Nanobody design notes on a HicB-like antitoxin

The target was a HicB-like antitoxin domain-containing protein from the Parcubacteria group.

Target sequence: MNKKSQKILSYNAIFTPNEQKGFNVSFPDFPGCVTFGNSFEDAKRYAREALELWIEELNQNKVFFFK

Starting nanobody, numbered sequentially: QVQLVESGGGLVQAGGSLRLSCAASGRTSSLQAMGWFRQAQGKEREFVATIILRGSSTYYTNSVKGRFTISRDDATNTVYLQMNSLKPEDTAIYYCAARVFGPPDSYSNPDDYRYWGQGTQVTVSS

A model of the two together, with the target as the first chain:
């Protein structure tokens, strides 16, 4: 399997094949926002969930550091 | 956004058994893995066992292999650590931990775990 790139919530996601015949997923715009799935469909779903959580925590951090 | 509550610790004689429980609540769909770490007095927190929630893979530190078993109940979002053949060197505070980000092959580093319980004391007397 080859690397894939796809948009998740309007952000680029890089899908890298893993040993469970699925994909590891990373987001270039959000270092540390990484996840994985054991199929492409699972990896897409988990990537969306991971990104949603990451963005939610960024908003919480903005509140703490704003002002 | 995830709360972890440990239970099941206590005092037990060497050779005995205990079962620790860790109930997860909140945004549990985001969890990749849950596991157990322990910290003995005067020592650093060390990896004990982890279960990958996206599959069935389990991992153990060498000193507990064959004695401890990690398992899960998806209906209750609870992970268990069955500890058999306990030794005095197993005495520690046991912490439940949960991971939300990371690749599937990084499970023993406590810095990779976002959520932690408050810990439960396990004391094994000789």
């Amino acid at each position: 399997m080859n690397k894939k790139s796809q948009k998740i919530l309007s952000y680029n996601a890089i899908f890298t094949p893993n040993e469970q015949k699925g994909f590891n997923v990373s987001f270039p715009d959000f270092p540390g926002c990484v996840t994985f799935g054991n199929s492409f469909e699972d990896a897409k779903r988990y990537a969306r969930e991971a990104l949603e959580l990451w963005i939610e925590e960024l908003n919480q951090n903005k509140v703490f550091f704003f002002k | 956004q995830v709360q972890l509550v440990e239970s099941g610790g206590g005092l037990v004689q060497a050779g005995g058994s205990l079962r620790l429980s860790c109930a997860a609540s909140g945004r549990t769909s985001s969890l990749q893995a849950m596991g157990w770490f322990r910290q003995a007095q005067g020592k650093e927190r060390e990896f004990v066992a982890t279960i990958i929630l996206r599959g069935s893979s389990t991992y153990y530190t060498n000193s507990v292999k064959g004695r401890f078993t990690i398992s899960r109940d998806d209906a209750t979002n609870t992970v268990y650590l069955q500890m058999n053949s306990l030794k005095p060197e197993d005495t520690a505070i046991y912490y439940c931990a949960a991971r939300v980000f990371g690749p599937p092959d990084s499970y023993s580093n406590p810095d990779d775990y976002r959520y932690w319980g408050q810990g439960t004391q396990v004391t094994v007397s000789s």

Every structure and binding outcome here was predicted by computation, and none was measured.

Note re Ser30Phe with Gln32Arg, both in CDR1: predicted to weaken affinity for the target. Phe30 rested against target Glu49 and Leu53, where serine had only grazed Leu53. Arg32 lost glutamine's hydrogen bond to target Thr35 and bonded to the Phe36 backbone instead. Binder Arg54 gained a salt bridge to target Glu49 but lost its hold on Thr35 and Phe36. The two arginines may have competed for one site, though neither replacement was tested alone.

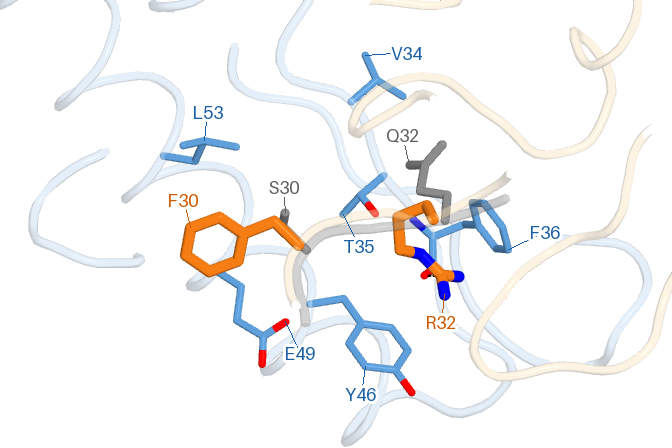
Gln32Arg and Ser30Phe near target Thr35, Phe36, Glu49 and Leu53, with old side chains gray, new ones orange and target residues blue. The close-ups each come from a single predicted structure, whose polar contacts are dashed; only those that persist from model to model count as bonds in the text.

Predicted effect on affinity, Arg54Lys in CDR2 with Val100Glu in CDR3: essentially none. Arg54 had hydrogen-bonded to target Thr35, Phe36 and Asn38 and packed against Phe36 and Tyr46. In a shifted pose, lysine kept only Tyr46 and formed a salt bridge with Glu49. Glu100 still touched target Leu53 but brought its negative charge close to Glu57. The new salt bridge may have offset these costs. The starting design remained the incumbent.

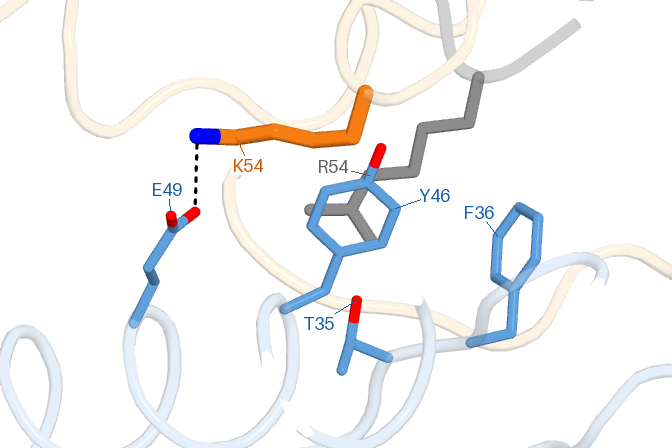
Arg54Lys beside target Thr35, Phe36, Tyr46 and Glu49.

Re: Arg27Tyr in CDR1 with Gly102Ile in CDR3, the candidate was predicted to bind far more loosely. It could not be placed reliably on the target. Arg27 had formed salt bridges with target Glu52 and Glu56, which neutral tyrosine cannot do. Gly102 had made a backbone-to-backbone hydrogen bond with target Val34, a close approach that a branched side chain might obstruct. Either change could have been responsible.

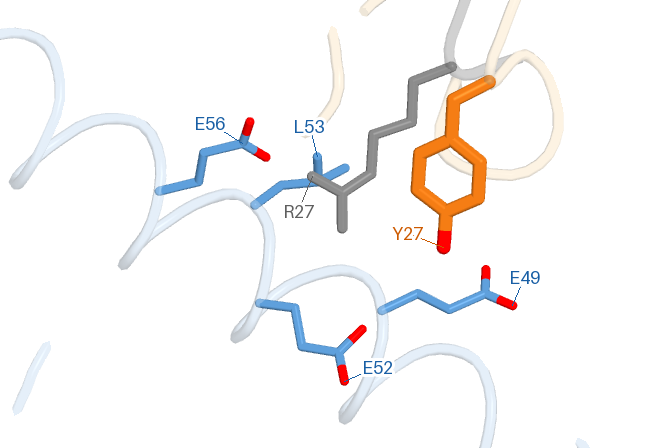
Arg27Tyr beside target Glu49, Glu52, Leu53 and Glu56.

Arg54Val with Phe101Leu, compared with the incumbent, was predicted to reduce affinity sharply. No dependable pose emerged. Phe101, in CDR3, had occupied a hydrophobic pocket formed by target Cys33, Ala50, Leu53 and Trp54. Leucine might fill it less well, and valine lacks arginine's reach and charge, but their effects could not be separated.

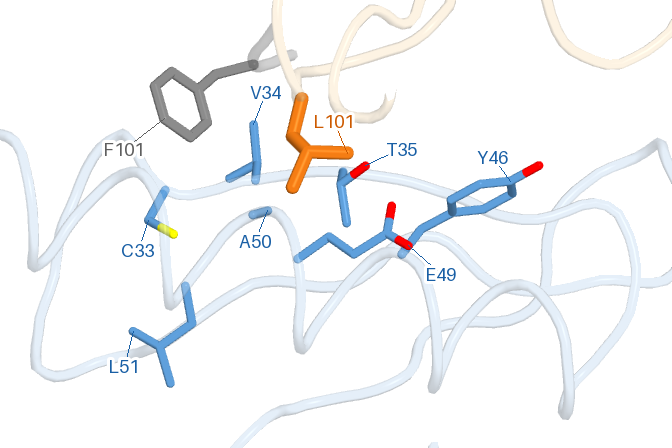
Phe101Leu, laid onto the earlier design's pose, near target Cys33, Val34, Tyr46 and Ala50.

Entry for the Ser56Gly candidate, in CDR2. Predicted verdict: a roughly equivalent binder. Neither serine nor glycine made a lasting contact with the target, so the hydroxyl seemed dispensable. The incumbent was retained.

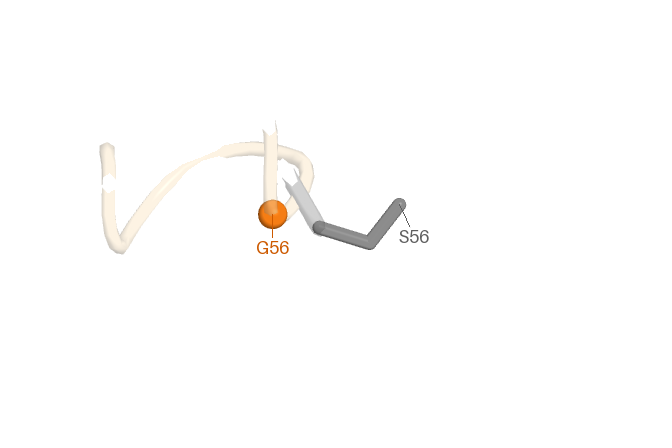
Ser56Gly, with no target residue close enough to draw.

Note re Gly102Asp: predicted to weaken affinity. The backbone hydrogen bond to target Val34 gave way to a marginal touch, and new hydrogen bonds from binder Gln1 and Tyr115 to target Glu56 and Glu57 did not compensate. Glycine probably let the loop lie close enough to pair with the edge of the target strand.

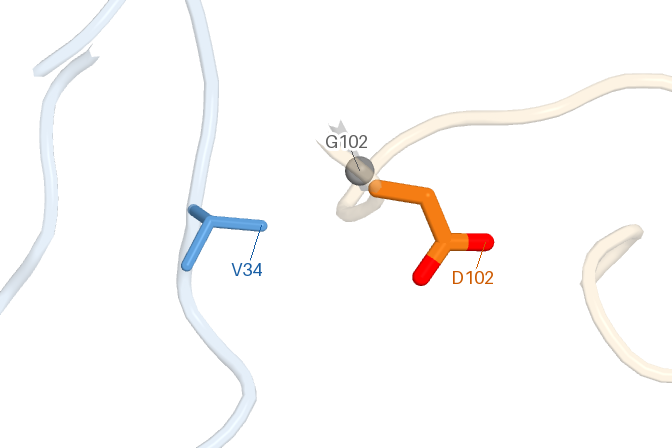
Gly102Asp beside target Val34.

Predicted effect on affinity, Ser30Ala: beneficial. Where serine had only brushed target Leu53, alanine packed against both Leu53 and Glu49. Binder Arg27 also settled against target Glu52 and Glu56, and the Gln1 backbone bonded to Glu56. A small nonpolar group apparently helped CDR1 sit snugly on the target helix. This candidate became the incumbent.

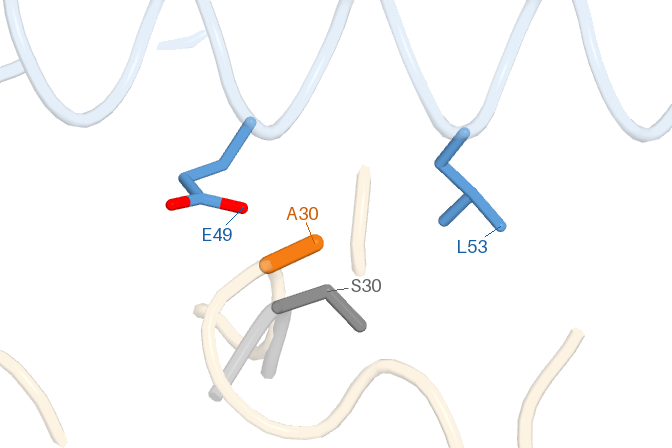
Ser30Ala beside target Glu49 and Leu53.

Re: Arg54Ile with Phe101Trp, the candidate was predicted to bind much more loosely. Ile54 kept the packing against target Phe36 and Tyr46 but none of arginine's hydrogen bonds. Trp101 retained the pocket contacts and added a hydrogen bond to the target Ala50 backbone, while binder Arg27 and Ser29 lost packing on the helix. Tryptophan appeared to fit, but its own effect remained unknown.

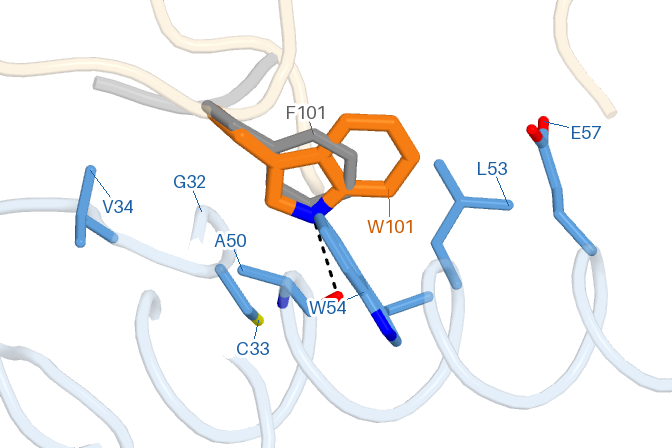
Phe101Trp among target Cys33, Ala50, Leu53 and Trp54.

Arg54Tyr, compared with the incumbent, was predicted to reduce affinity greatly. Tyrosine still lay against target Phe36 and Tyr46, and its backbone still bonded to Asn38, but the hydrogen bonds to Thr35 and the Phe36 backbone disappeared. Binder Gln1 and Arg27 also lost some contact with the helix. This single replacement suggested that packing was not enough here. Together with the earlier lysine candidate, it pointed to a need for a long, flexible, positive side chain.

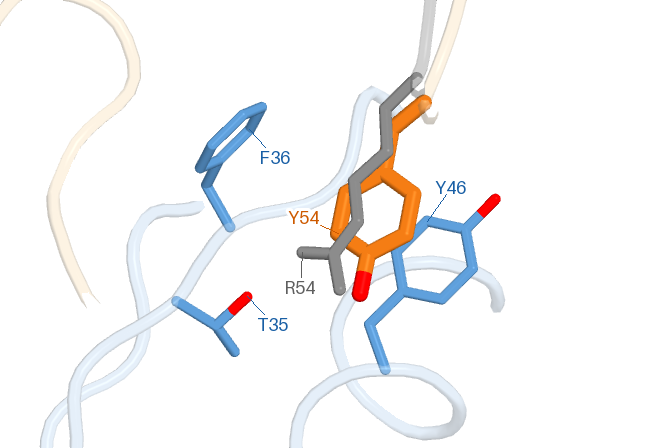
Arg54Tyr beside target Thr35, Phe36 and Tyr46.

Entry for the Arg27Lys and Val100Trp candidate. Predicted verdict: an impaired binder. Lys27 kept the salt bridge to target Glu56 but lost the one to Glu52, along with arginine's packing. Trp100 reached target Glu57 as well as Leu53, while binder Ser29 and Ala30 came away from Glu49. Arginine's broad charged tip may span the glutamates better, or the bulky tryptophan may have displaced CDR1.

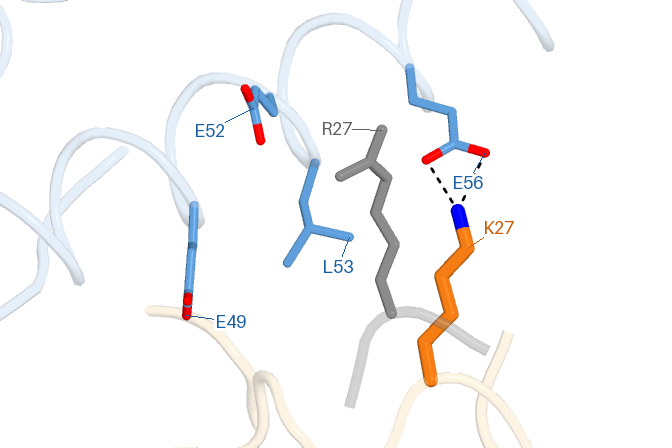
Arg27Lys beside target Glu49, Glu52, Leu53 and Glu56.

Note re Pro103Gly, in CDR3: predicted to weaken affinity. Proline had lightly touched target Asn24, Val34 and Phe36. Glycine only skimmed Phe36, and neighboring binder Pro104 lost its packing on Asn24. Removing the side chain probably left this strand surface less covered and the loop more mobile.

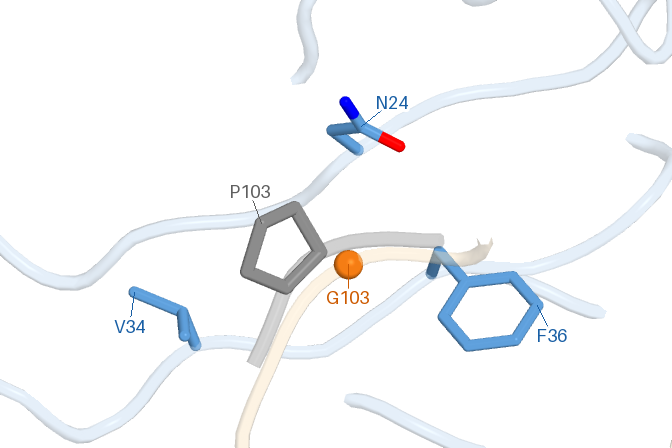
Pro103Gly near target Asn24, Val34 and Phe36.

Predicted effect on affinity, Arg54Trp: strongly detrimental. The candidate yielded no trustworthy pose, so there were no new contacts to inspect. As with tyrosine, a rigid, neutral ring seemed a poor substitute for arginine's charge and flexible reach.

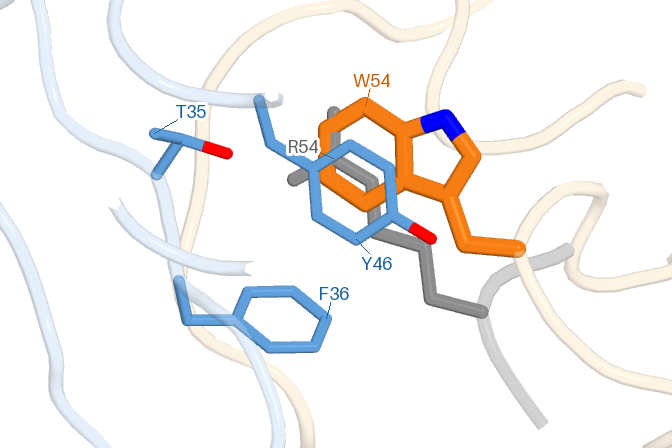
Arg54Trp beside target Thr35, Phe36 and Tyr46.

Re: Arg114Glu in CDR3, the candidate was predicted to bind more loosely. Arg114 had formed a salt bridge with target Glu57 in the starting design, but in the incumbent it only grazed Glu57 and Trp54. Glutamate made no stable contact. Binder Gln32 also lost its bond to target Thr35, and binder Phe101 its packing on Leu53. Repulsion from the acidic helix was a plausible cause.

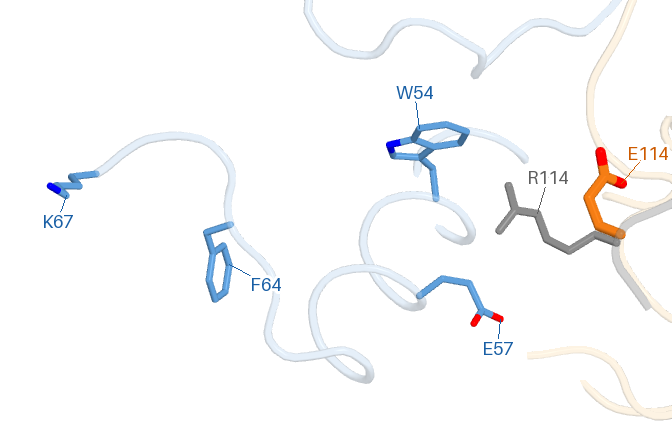
Arg114Glu near target Trp54, Glu57, Phe64 and Lys67.

Tyr113His in CDR3, compared with the incumbent, was predicted to roughly preserve affinity. Neither side chain engaged the target steadily. Binder Tyr115 gained packing on target Leu53 while binder Pro104 lost it on Asn24. The replacement was not carried forward.

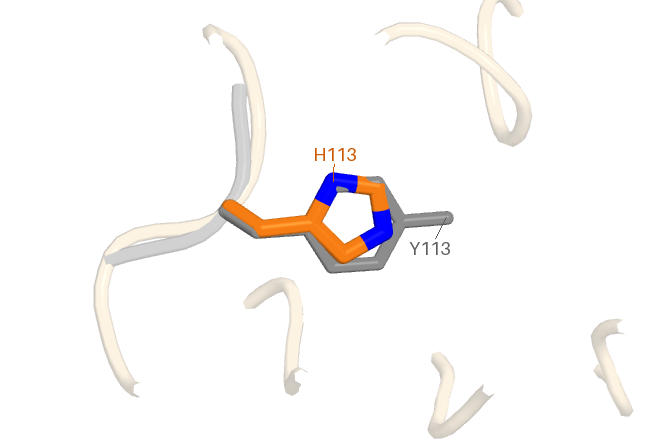
Tyr113His, with no target residue near enough to show.

Entry for the Phe101Val candidate. Predicted verdict: a severely impaired binder. With this replacement alone, no reliable complex was modelled. Valine was presumably too short to fill the space among target Cys33, Ala50, Leu53 and Trp54, suggesting that the pocket needed size as well as hydrophobicity.

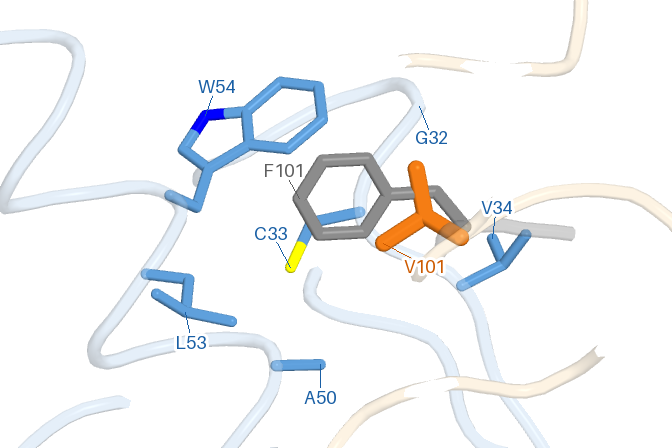
Phe101Val among target Cys33, Ala50, Leu53 and Trp54.

Note re Arg54Phe with Arg114Phe: predicted to weaken affinity greatly. Phe54 packed against target Phe36 and Tyr46 without any hydrogen bonds. Phe114 rested on target Glu57, but binder Arg27, Ser29 and Phe101 each lost some packing on the helix. The result resembled those of the other aromatics at binder position 54, although the share due to position 114 was unknown.

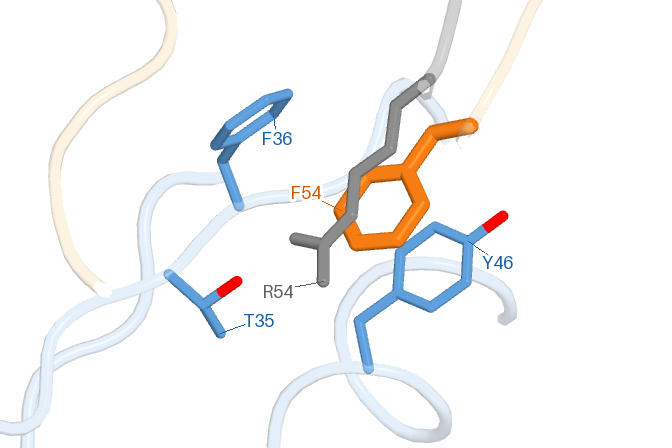
Arg54Phe beside target Thr35, Phe36 and Tyr46.

Predicted effect on affinity, Pro103Ile: beneficial. Isoleucine replaced proline's glancing contacts with direct packing on target Asn24, a contact that binder Pro104 gave up. With glycine having fared worse than proline, a larger nonpolar side chain seemed to cover this part of the strand best. The candidate, which also carried Ser30Ala, became the incumbent.

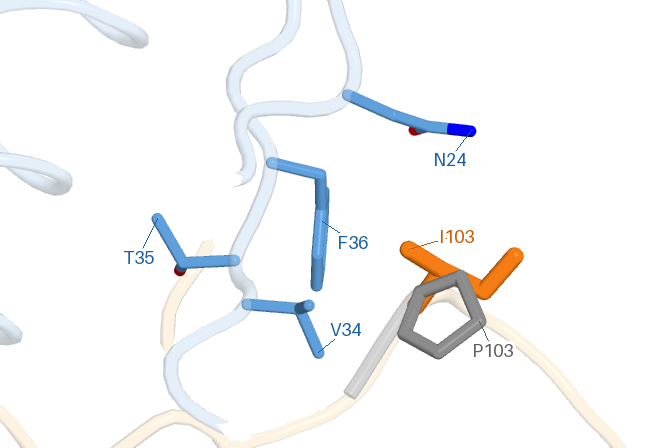
Pro103Ile near target Asn24, Val34, Thr35 and Phe36.

Re: Leu31Ile in CDR1 with Ser108Asn in CDR3, the candidate was predicted to bind more tightly. Neither position held a steady target contact before or after, so the contacts did not explain the gain, and neither replacement could be credited alone. Both were carried into the new incumbent.

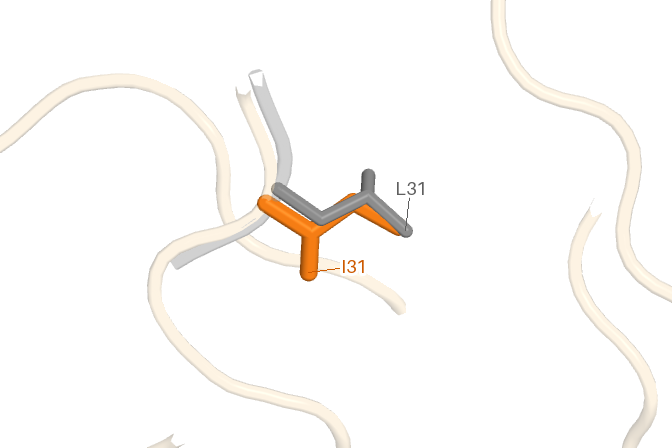
Leu31Ile, with no target residue within drawing range.

Ile103Pro, compared with the incumbent, was predicted to reduce affinity sharply. Restoring proline removed the packing on target Asn24 and left only faint contact with Val34 and Phe36. A new hydrogen bond from binder Gln32 to the target Val34 backbone did not make up for it. The reversal supported the value of isoleucine, which stayed.

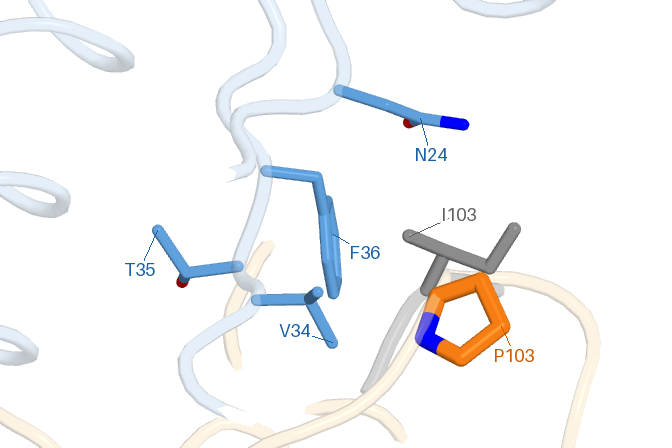
Ile103Pro near target Asn24, Val34, Thr35 and Phe36.

The best design overall carried Ser30Ala, Leu31Ile, Pro103Ile and Ser108Asn. It was predicted to bind far better than the starting nanobody, and its interface was modelled with confidence.

Final sequence: QVQLVESGGGLVQAGGSLRLSCAASGRTSAIQAMGWFRQAQGKEREFVATIILRGSSTYYTNSVKGRFTISRDDATNTVYLQMNSLKPEDTAIYYCAARVFGIPDSYNNPDDYRYWGQGTQVTVSS

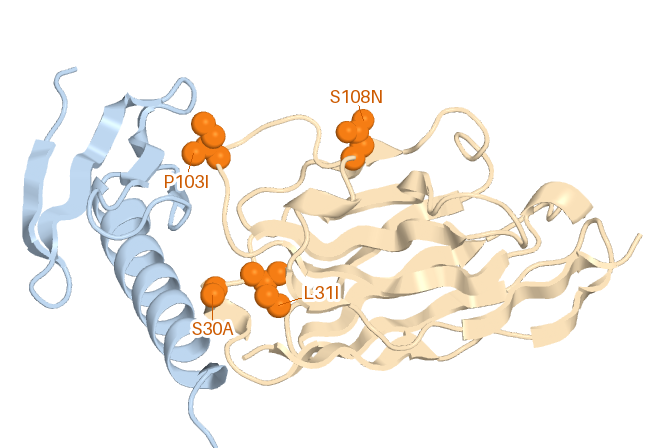
The final complex, with the target pale blue, the binder pale orange and side chains that differ from the start as orange spheres.

Against this target, the predictions favored a large aromatic side chain at binder position 101, where phenylalanine filled the pocket of target Cys33, Ala50, Leu53 and Trp54, with Val100 alongside on Leu53. Along the target strands, they favored Gly102 for backbone pairing with Val34 and Ile103 for packing on Asn24, while binder Pro104 and Gln32 covered Phe36. Binder position 54 suited a long, positive side chain. Arginine there hydrogen-bonded to target Thr35 and Phe36, and lysine was tolerated in one paired candidate. On the acidic target helix, the favored arrangement had Arg27 bridging Glu52 and Glu56 and a small, nonpolar Ala30 against Glu49, supported by hydrogen bonds from binder Gln1, Ser29 and Tyr115.

The predictions argued against aromatic residues at binder position 54, valine at 101, aspartate at 102, glycine or proline at 103, and glutamate at 114. Candidates that replaced Arg27 or Gln32, or put a branched hydrophobic residue at 54, also fared worse, though always with a second replacement present.